# Shaping a minibinder against a polyhydroxyalkanoic acid system protein

The surface this binder covers is mostly helical: a hydrophobic patch of leucine, proline, phenylalanine and isoleucine, bordered by arginines and extended by a methionine on a strand. It belongs to a polyhydroxyalkanoic acid system protein from an Acidobacteriota bacterium, and the sequence may represent just one domain. All structures and outcomes here are computed, so experiments could tell a different story.

Target sequence: MRIAVPHNTTKTKAHQVVDRKAQQLLGQFGDKADDVEHDWRGDTLYFKGKARGMSVGGTLEVTDAAVVIDVKLPLLAKPFESRIRQTVERELESLFKTA

Starting binder: DEVEELILDMEEAFLSVANENISKEKVRKKLNELLEEWRKEKDIKKLAKLMRKVYQDLAKEATPEQVKQLEIVFDIMMALLENIEAEAAQ

In silico complex, binder last:
Amino acid sequence: MRIAVPHNTTKTKAHQVVDRKAQQLLGQFGDKADDVEHDWRGDTLYFKGKARGMSVGGTLEVTDAAVVIDVKLPLLAKPFESRIRQTVERELESLFKTA
Amino acid sequence: DEVEELILDMEEAFLSVANENISKEKVRKKLNELLEEWRKEKDIKKLAKLMRKVYQDLAKEATPEQVKQLEIVFDIMMALLENIEAEAAQ
Repeated sequence: MRIAVPHNTTKTKAHQVVDRKAQQLLGQFGDKADDVEHDWRGDTLYFKGKARGMSVGGTLEVTDAAVVIDVKLPLLAKPFESRIRQTVERELESLFKTA
Repeated sequence: DEVEELILDMEEAFLSVANENISKEKVRKKLNELLEEWRKEKDIKKLAKLMRKVYQDLAKEATPEQVKQLEIVFDIMMALLENIEAEAAQ
């Protein structure tokens, strides 16, 4: 599942906004998931986690114009892909809206 | 309606788990009853309880591996429902 959302700001500021959101999510959901990791390599955030034995992982790349997230959905999540896509798009758009 | 669409996604997911020992007809019937109840009374907490009952009912006919699959589907559904509820509170 690959989503690109314009950030309408600088690459440096978009990077900071994503990092802040990632830290917030770790604080909110750390007790619901196991083996949660995230790591920046340049402007690409690598993330992964496990919930009820289901592994989820992917990347978020901050470019000059957009945030590009690529998530590998487990097989059982595939029927929800359209719903998950819409939710992620809304969250990313909200993250960069007027902020 | 976002909740109605989520119920339809849950139906598709449960159908993907269903095979010879879990009736696809039963899955469709149970999810249609769930959809009708949501249209009648739009209570997210009641819907969550009814969805758990559907999961439990289907699990009675399921192999242990299918029960794990049904539980994963149920958990994804609950997480998405919580997101819809949280956005409505804003």

The 90-residue binder presents its first and fourth helices to the target. Its Leu6, Ala13, Val73, Ile76 and Leu80 gather around target Phe80, while its acidic side chains pair with target Arg52, Arg83 and Arg90. Each round mutates the incumbent, the best binder so far, and is judged against it.

## Round 1: lysine in place of Glu12, threonine in place of Glu41

The modelled interface is about as good as before. On the first helix, Glu12 rests against target Pro79, which lysine only grazes. Position 41, in a loop, makes no lasting contact with either side chain. Neither mutation is kept.

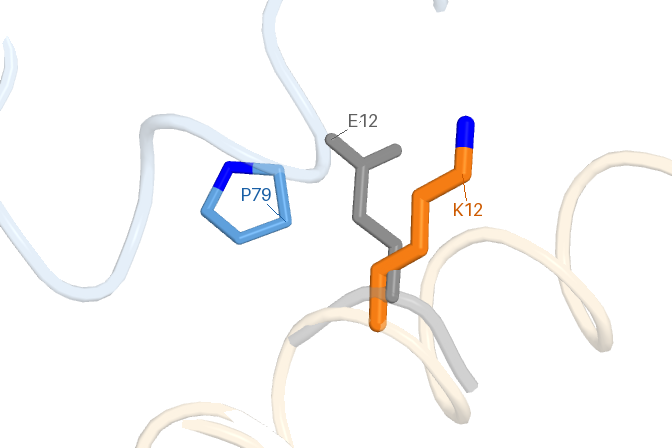
Lysine in place of Glu12 near target Pro79, with the old side chain gray, the new one orange and target residues blue. Here and below, any dashes link polar atoms that lie close in one sampled model; the discussion ignores those that don't recur across predictions.

## Round 2: histidine in place of Leu80

The modelled interface deteriorates sharply. Leu80, on the fourth helix, nestles against target Phe80, Arg83 and Ile84; with histidine, no reliable binding arrangement emerges. A flat, polar ring probably suits this greasy spot poorly. Leucine stays.

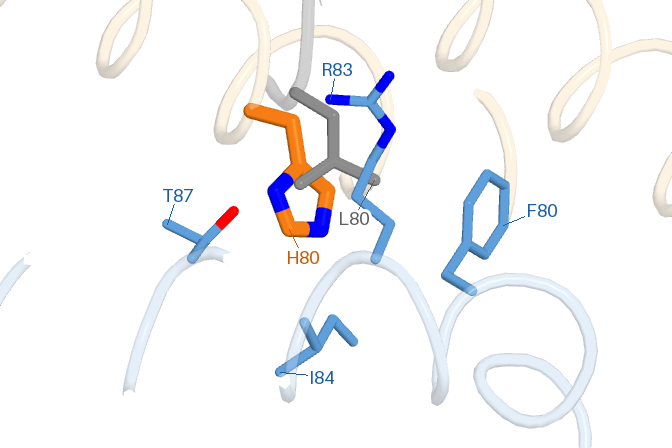
Histidine in place of Leu80, with target Phe80, Arg83, Ile84 and Thr87.

## Round 3: leucine in place of Glu5

This mutation improves the modelled interface and joins the incumbent. Glu5, on the first helix, forms a salt bridge with target Arg83, whereas leucine lies against that side chain. Binder Asn83 also gains a hydrogen bond to target Arg90. Arginine has a hydrocarbon stem, and covering it may be worth more than supplying another negative charge beside binder Asp9.

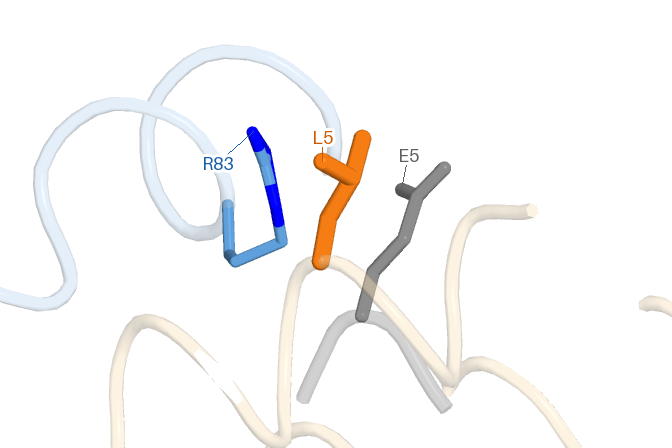
Leucine in place of Glu5, beside target Arg83.

## Round 4: lysine in place of Leu8

Little changes in the modelled interface. Although position 8 is on the first helix, neither side chain engages the target consistently, which likely explains the tolerance for a charge. The incumbent stands.

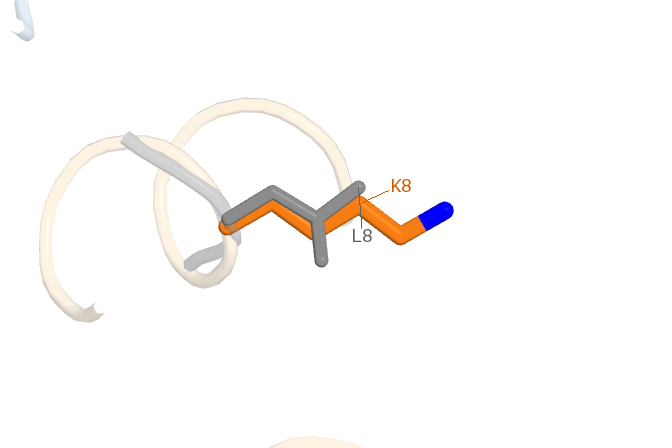
Lysine in place of Leu8, with no target residue close enough to draw.

## Round 5: aspartate in place of Ala79

Here the modelled interface deteriorates, and the mutation is dropped. Neither residue holds a contact with the target, yet binder Glu71 loses its packing and salt bridge with target Arg52, and Asn83 its hydrogen bond to target Arg90. Aspartate is a poor helix former and may unsettle the fourth helix, though the contacts establish no cause.

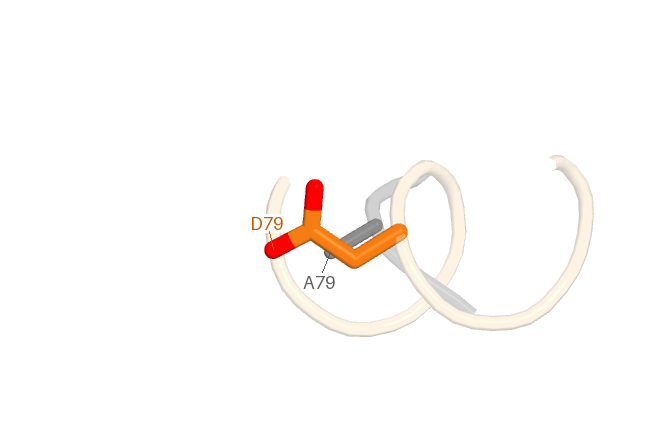
Aspartate in place of Ala79, with no target residue close enough to draw.

## Round 6: alanine in place of Met77

The modelled interface improves, so alanine is carried forward. Both side chains touch target Phe80 from the fourth helix, but with alanine, binder Met10 reaches the ring too. Removing bulk plausibly lets the two helices close around it.

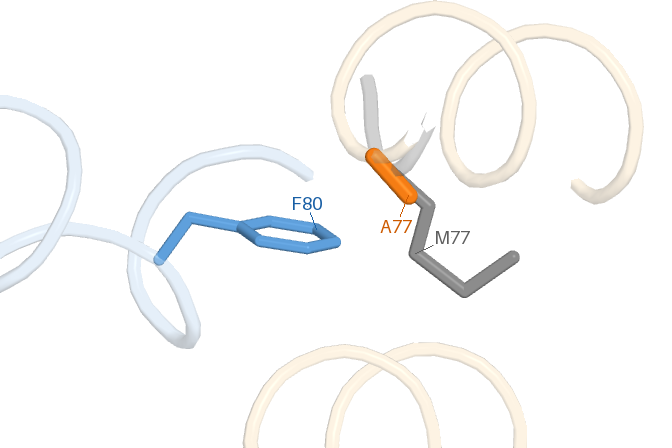
Alanine in place of Met77, beside target Phe80.

## Round 7: aspartate in place of Ala79, tyrosine in place of Glu87

The pair leaves the modelled interface roughly level and is not adopted. Near the fourth helix's end, Glu87 leans on target Arg90. Tyrosine packs against both Arg90 and Glu91, hydrogen bonding to the former's backbone and to the latter. Asp79 brushes target Arg52, binder Glu71 stops packing there, and Asp9 gains packing on target Arg83. Given round 5, tyrosine may be offsetting a cost from aspartate.

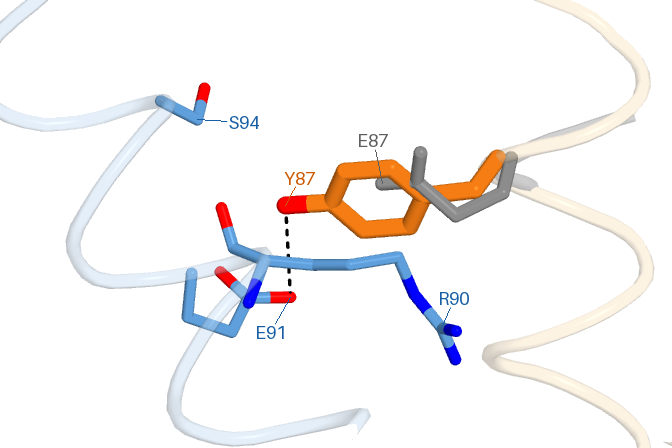
Tyrosine in place of Glu87, with target Arg90, Glu91 and Ser94.

## Round 8: tyrosine in place of Ile84

The modelled interface holds about steady. Ile84, on the fourth helix, only skims target Arg90, and the larger ring finds no stable partner. Binder Asn83 loses its hydrogen bond to Arg90, apparently at little cost. Isoleucine remains.

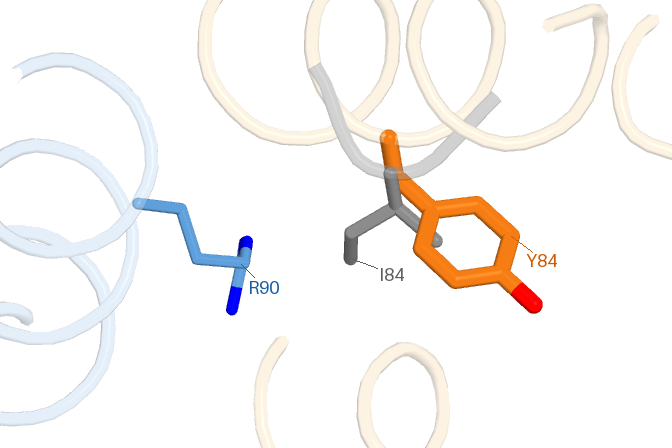
Tyrosine in place of Ile84, near target Arg90.

## Round 9: glycine in place of Ala13, lysine in place of Glu25

No clear change in the modelled interface results. The methyl group of Ala13 meets target Pro79 and Phe80, while glycine keeps just a faint touch on Pro79. Position 25, on the second helix, has no regular target partner either way. Both mutations are set aside.

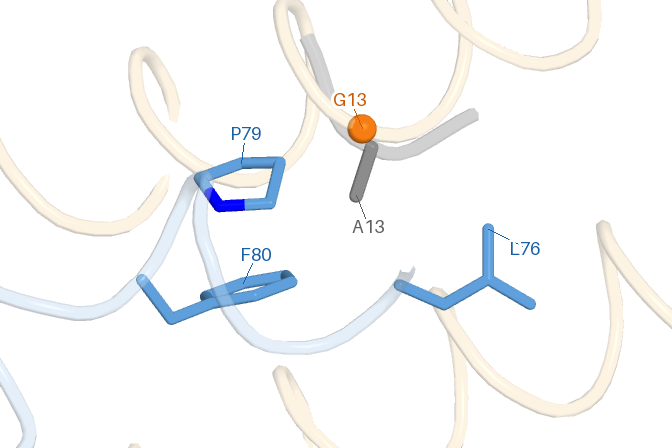
Glycine in place of Ala13, with target Leu76, Pro79 and Phe80.

## Round 10: glutamate in place of Asp9, methionine in place of Leu80

Together these make the modelled interface deteriorate severely, and both are discarded. Glu9 preserves aspartate's contacts, including the salt bridge to target Arg83, and adds packing there. Met80 retains target Arg83 and Ile84 but misses Phe80. Binder Met10 also leaves Phe80, Leu5 leaves Arg83, and Glu2 trades its salt bridge with target Arg90 for a backbone hydrogen bond involving Arg83. A looser enclosure of Phe80 is a plausible cause, but neither mutation can be blamed alone.

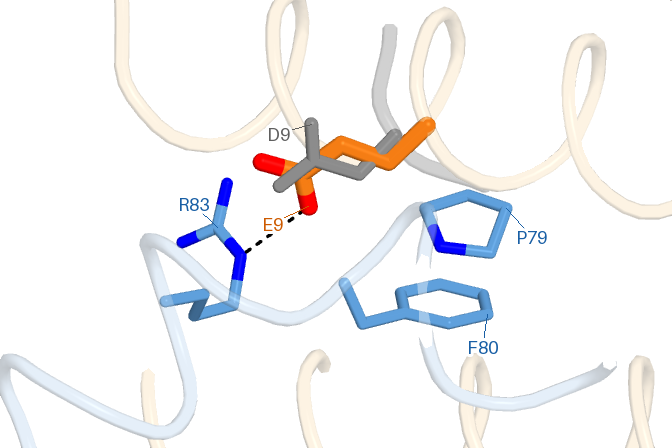
Glutamate in place of Asp9, with target Pro79, Phe80 and Arg83.

## Round 11: methionine in place of Ser16

The modelled interface is essentially unchanged. On the first helix, Ser16 scarcely reaches target Leu76, whereas methionine stretches onto target Leu75 and Pro79. The hydrophobic match looks sensible, but is not enough to displace the incumbent.

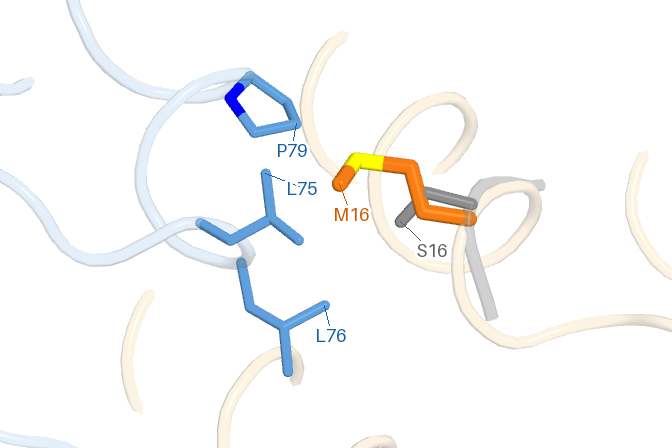
Methionine in place of Ser16, with target Leu75, Leu76 and Pro79.

## Round 12: glycine in place of Ala13

Tried alone, glycine makes no appreciable difference to the modelled interface. Packing on target Pro79 and Phe80 again dwindles to a light touch on Pro79, suggesting that the methyl group contributes little. Alanine is retained.

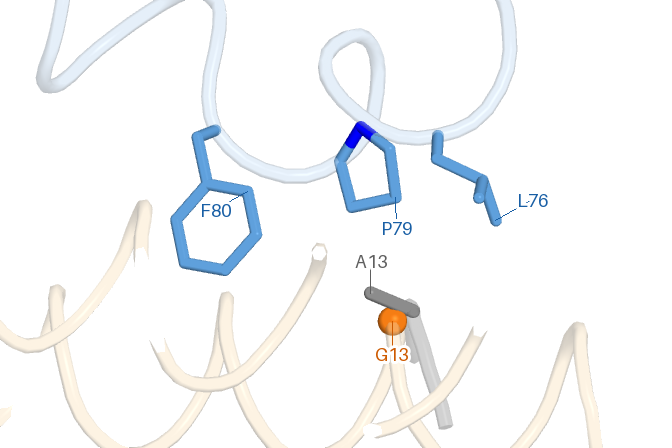
Glycine in place of Ala13, near target Leu76, Pro79 and Phe80.

## Round 13: methionine in place of Ser16, tyrosine in place of Glu87

With this pair the modelled interface improves, giving a new incumbent. Met16 covers target Leu75 and Pro79, beyond serine's reach. Tyr87 keeps glutamate's packing on target Arg90 and adds packing and a hydrogen bond with target Glu91, while removing a negative charge near that acid. Binder Asp9 also settles against target Arg83. Methionine alone made little difference, which points to tyrosine or the combination; tyrosine is never tested singly.

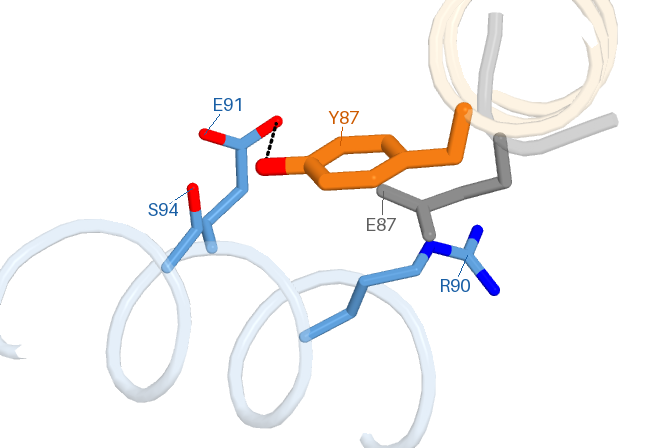
Tyrosine in place of Glu87, beside target Arg90, Glu91 and Ser94.

## Round 14: glutamate in place of Asp9, glutamine in place of Tyr87

The modelled interface deteriorates, and the incumbent stays. Glu9 has the same partners as aspartate, but Gln87 hardly meets target Arg90 and Glu91 and lacks tyrosine's hydrogen bond. Binder Leu5 loses target Arg83 and Asn83 its bond to Arg90, although Glu2 gains a salt bridge to Arg83 and Met16 reaches target Leu76. Losing the ring may matter, but so may lengthening the acid: Leu5 is dislodged in both rounds containing Glu9.

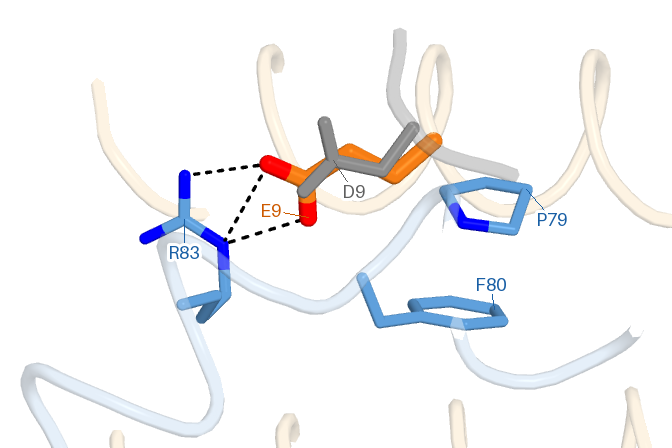
Glutamate in place of Asp9, beside target Pro79, Phe80 and Arg83.

## Round 15: glycine in place of Ala77

This leaves the modelled interface much as it was. Alanine packs against target Phe80, and glycine almost loses touch with it. That fits the idea that position 77 helps mainly by leaving room. Alanine stays.

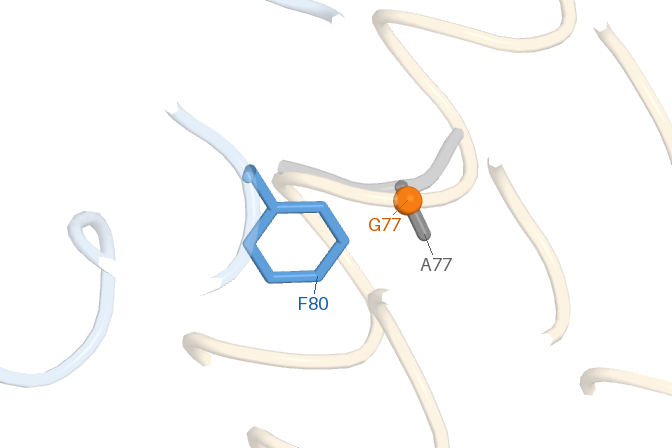
Glycine in place of Ala77, beside target Phe80.

## Round 16: valine in place of Leu58

The modelled interface neither improves nor deteriorates noticeably. Position 58 lies on the third helix, where neither side chain makes sustained contact with the target. Valine is not kept.

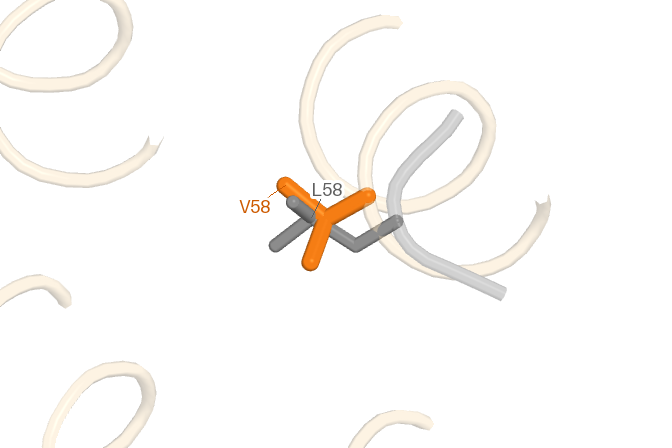
Valine in place of Leu58, with no target residue close enough to draw.

## The final design

The best design is the incumbent from round 13, carrying Leu5, Met16, Ala77 and Tyr87. Its interface is confidently predicted and greatly improved over the start.

Final binder: DEVELLILDMEEAFLMVANENISKEKVRKKLNELLEEWRKEKDIKKLAKLMRKVYQDLAKEATPEQVKQLEIVFDIAMALLENIEAYAAQ

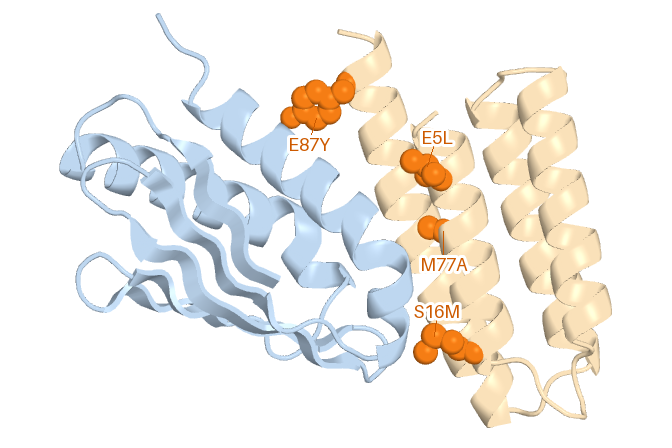
The final complex, with the target pale blue, the binder pale orange and side chains that differ from the start as orange spheres.

## What this target wants

The predictions favor a close hydrophobic enclosure of target Phe80, built from binder Leu6, Met10, Val73, Ile76 and Leu80, with a small residue at 77. Leucine is preferred at 80: histidine fares far worse, as does methionine paired with Glu9.

Around the rim, they favor both pairing with the arginines and covering them. Binder Asp9 and Leu5 share target Arg83, while Glu71 and Asp75 pair with target Arg52 and Glu2 with target Arg90, though those three acids are never varied. Tyrosine at 87, against target Arg90 and Glu91, helps in combination with methionine at 16, over target Leu75 and Pro79.

The models discourage methionine's bulk at 77 and aspartate at 79, and cast suspicion on a longer acid at 9. The mutations tried at binder positions 8, 12, 13, 25, 41, 58 and 84 offer no clear predicted gain.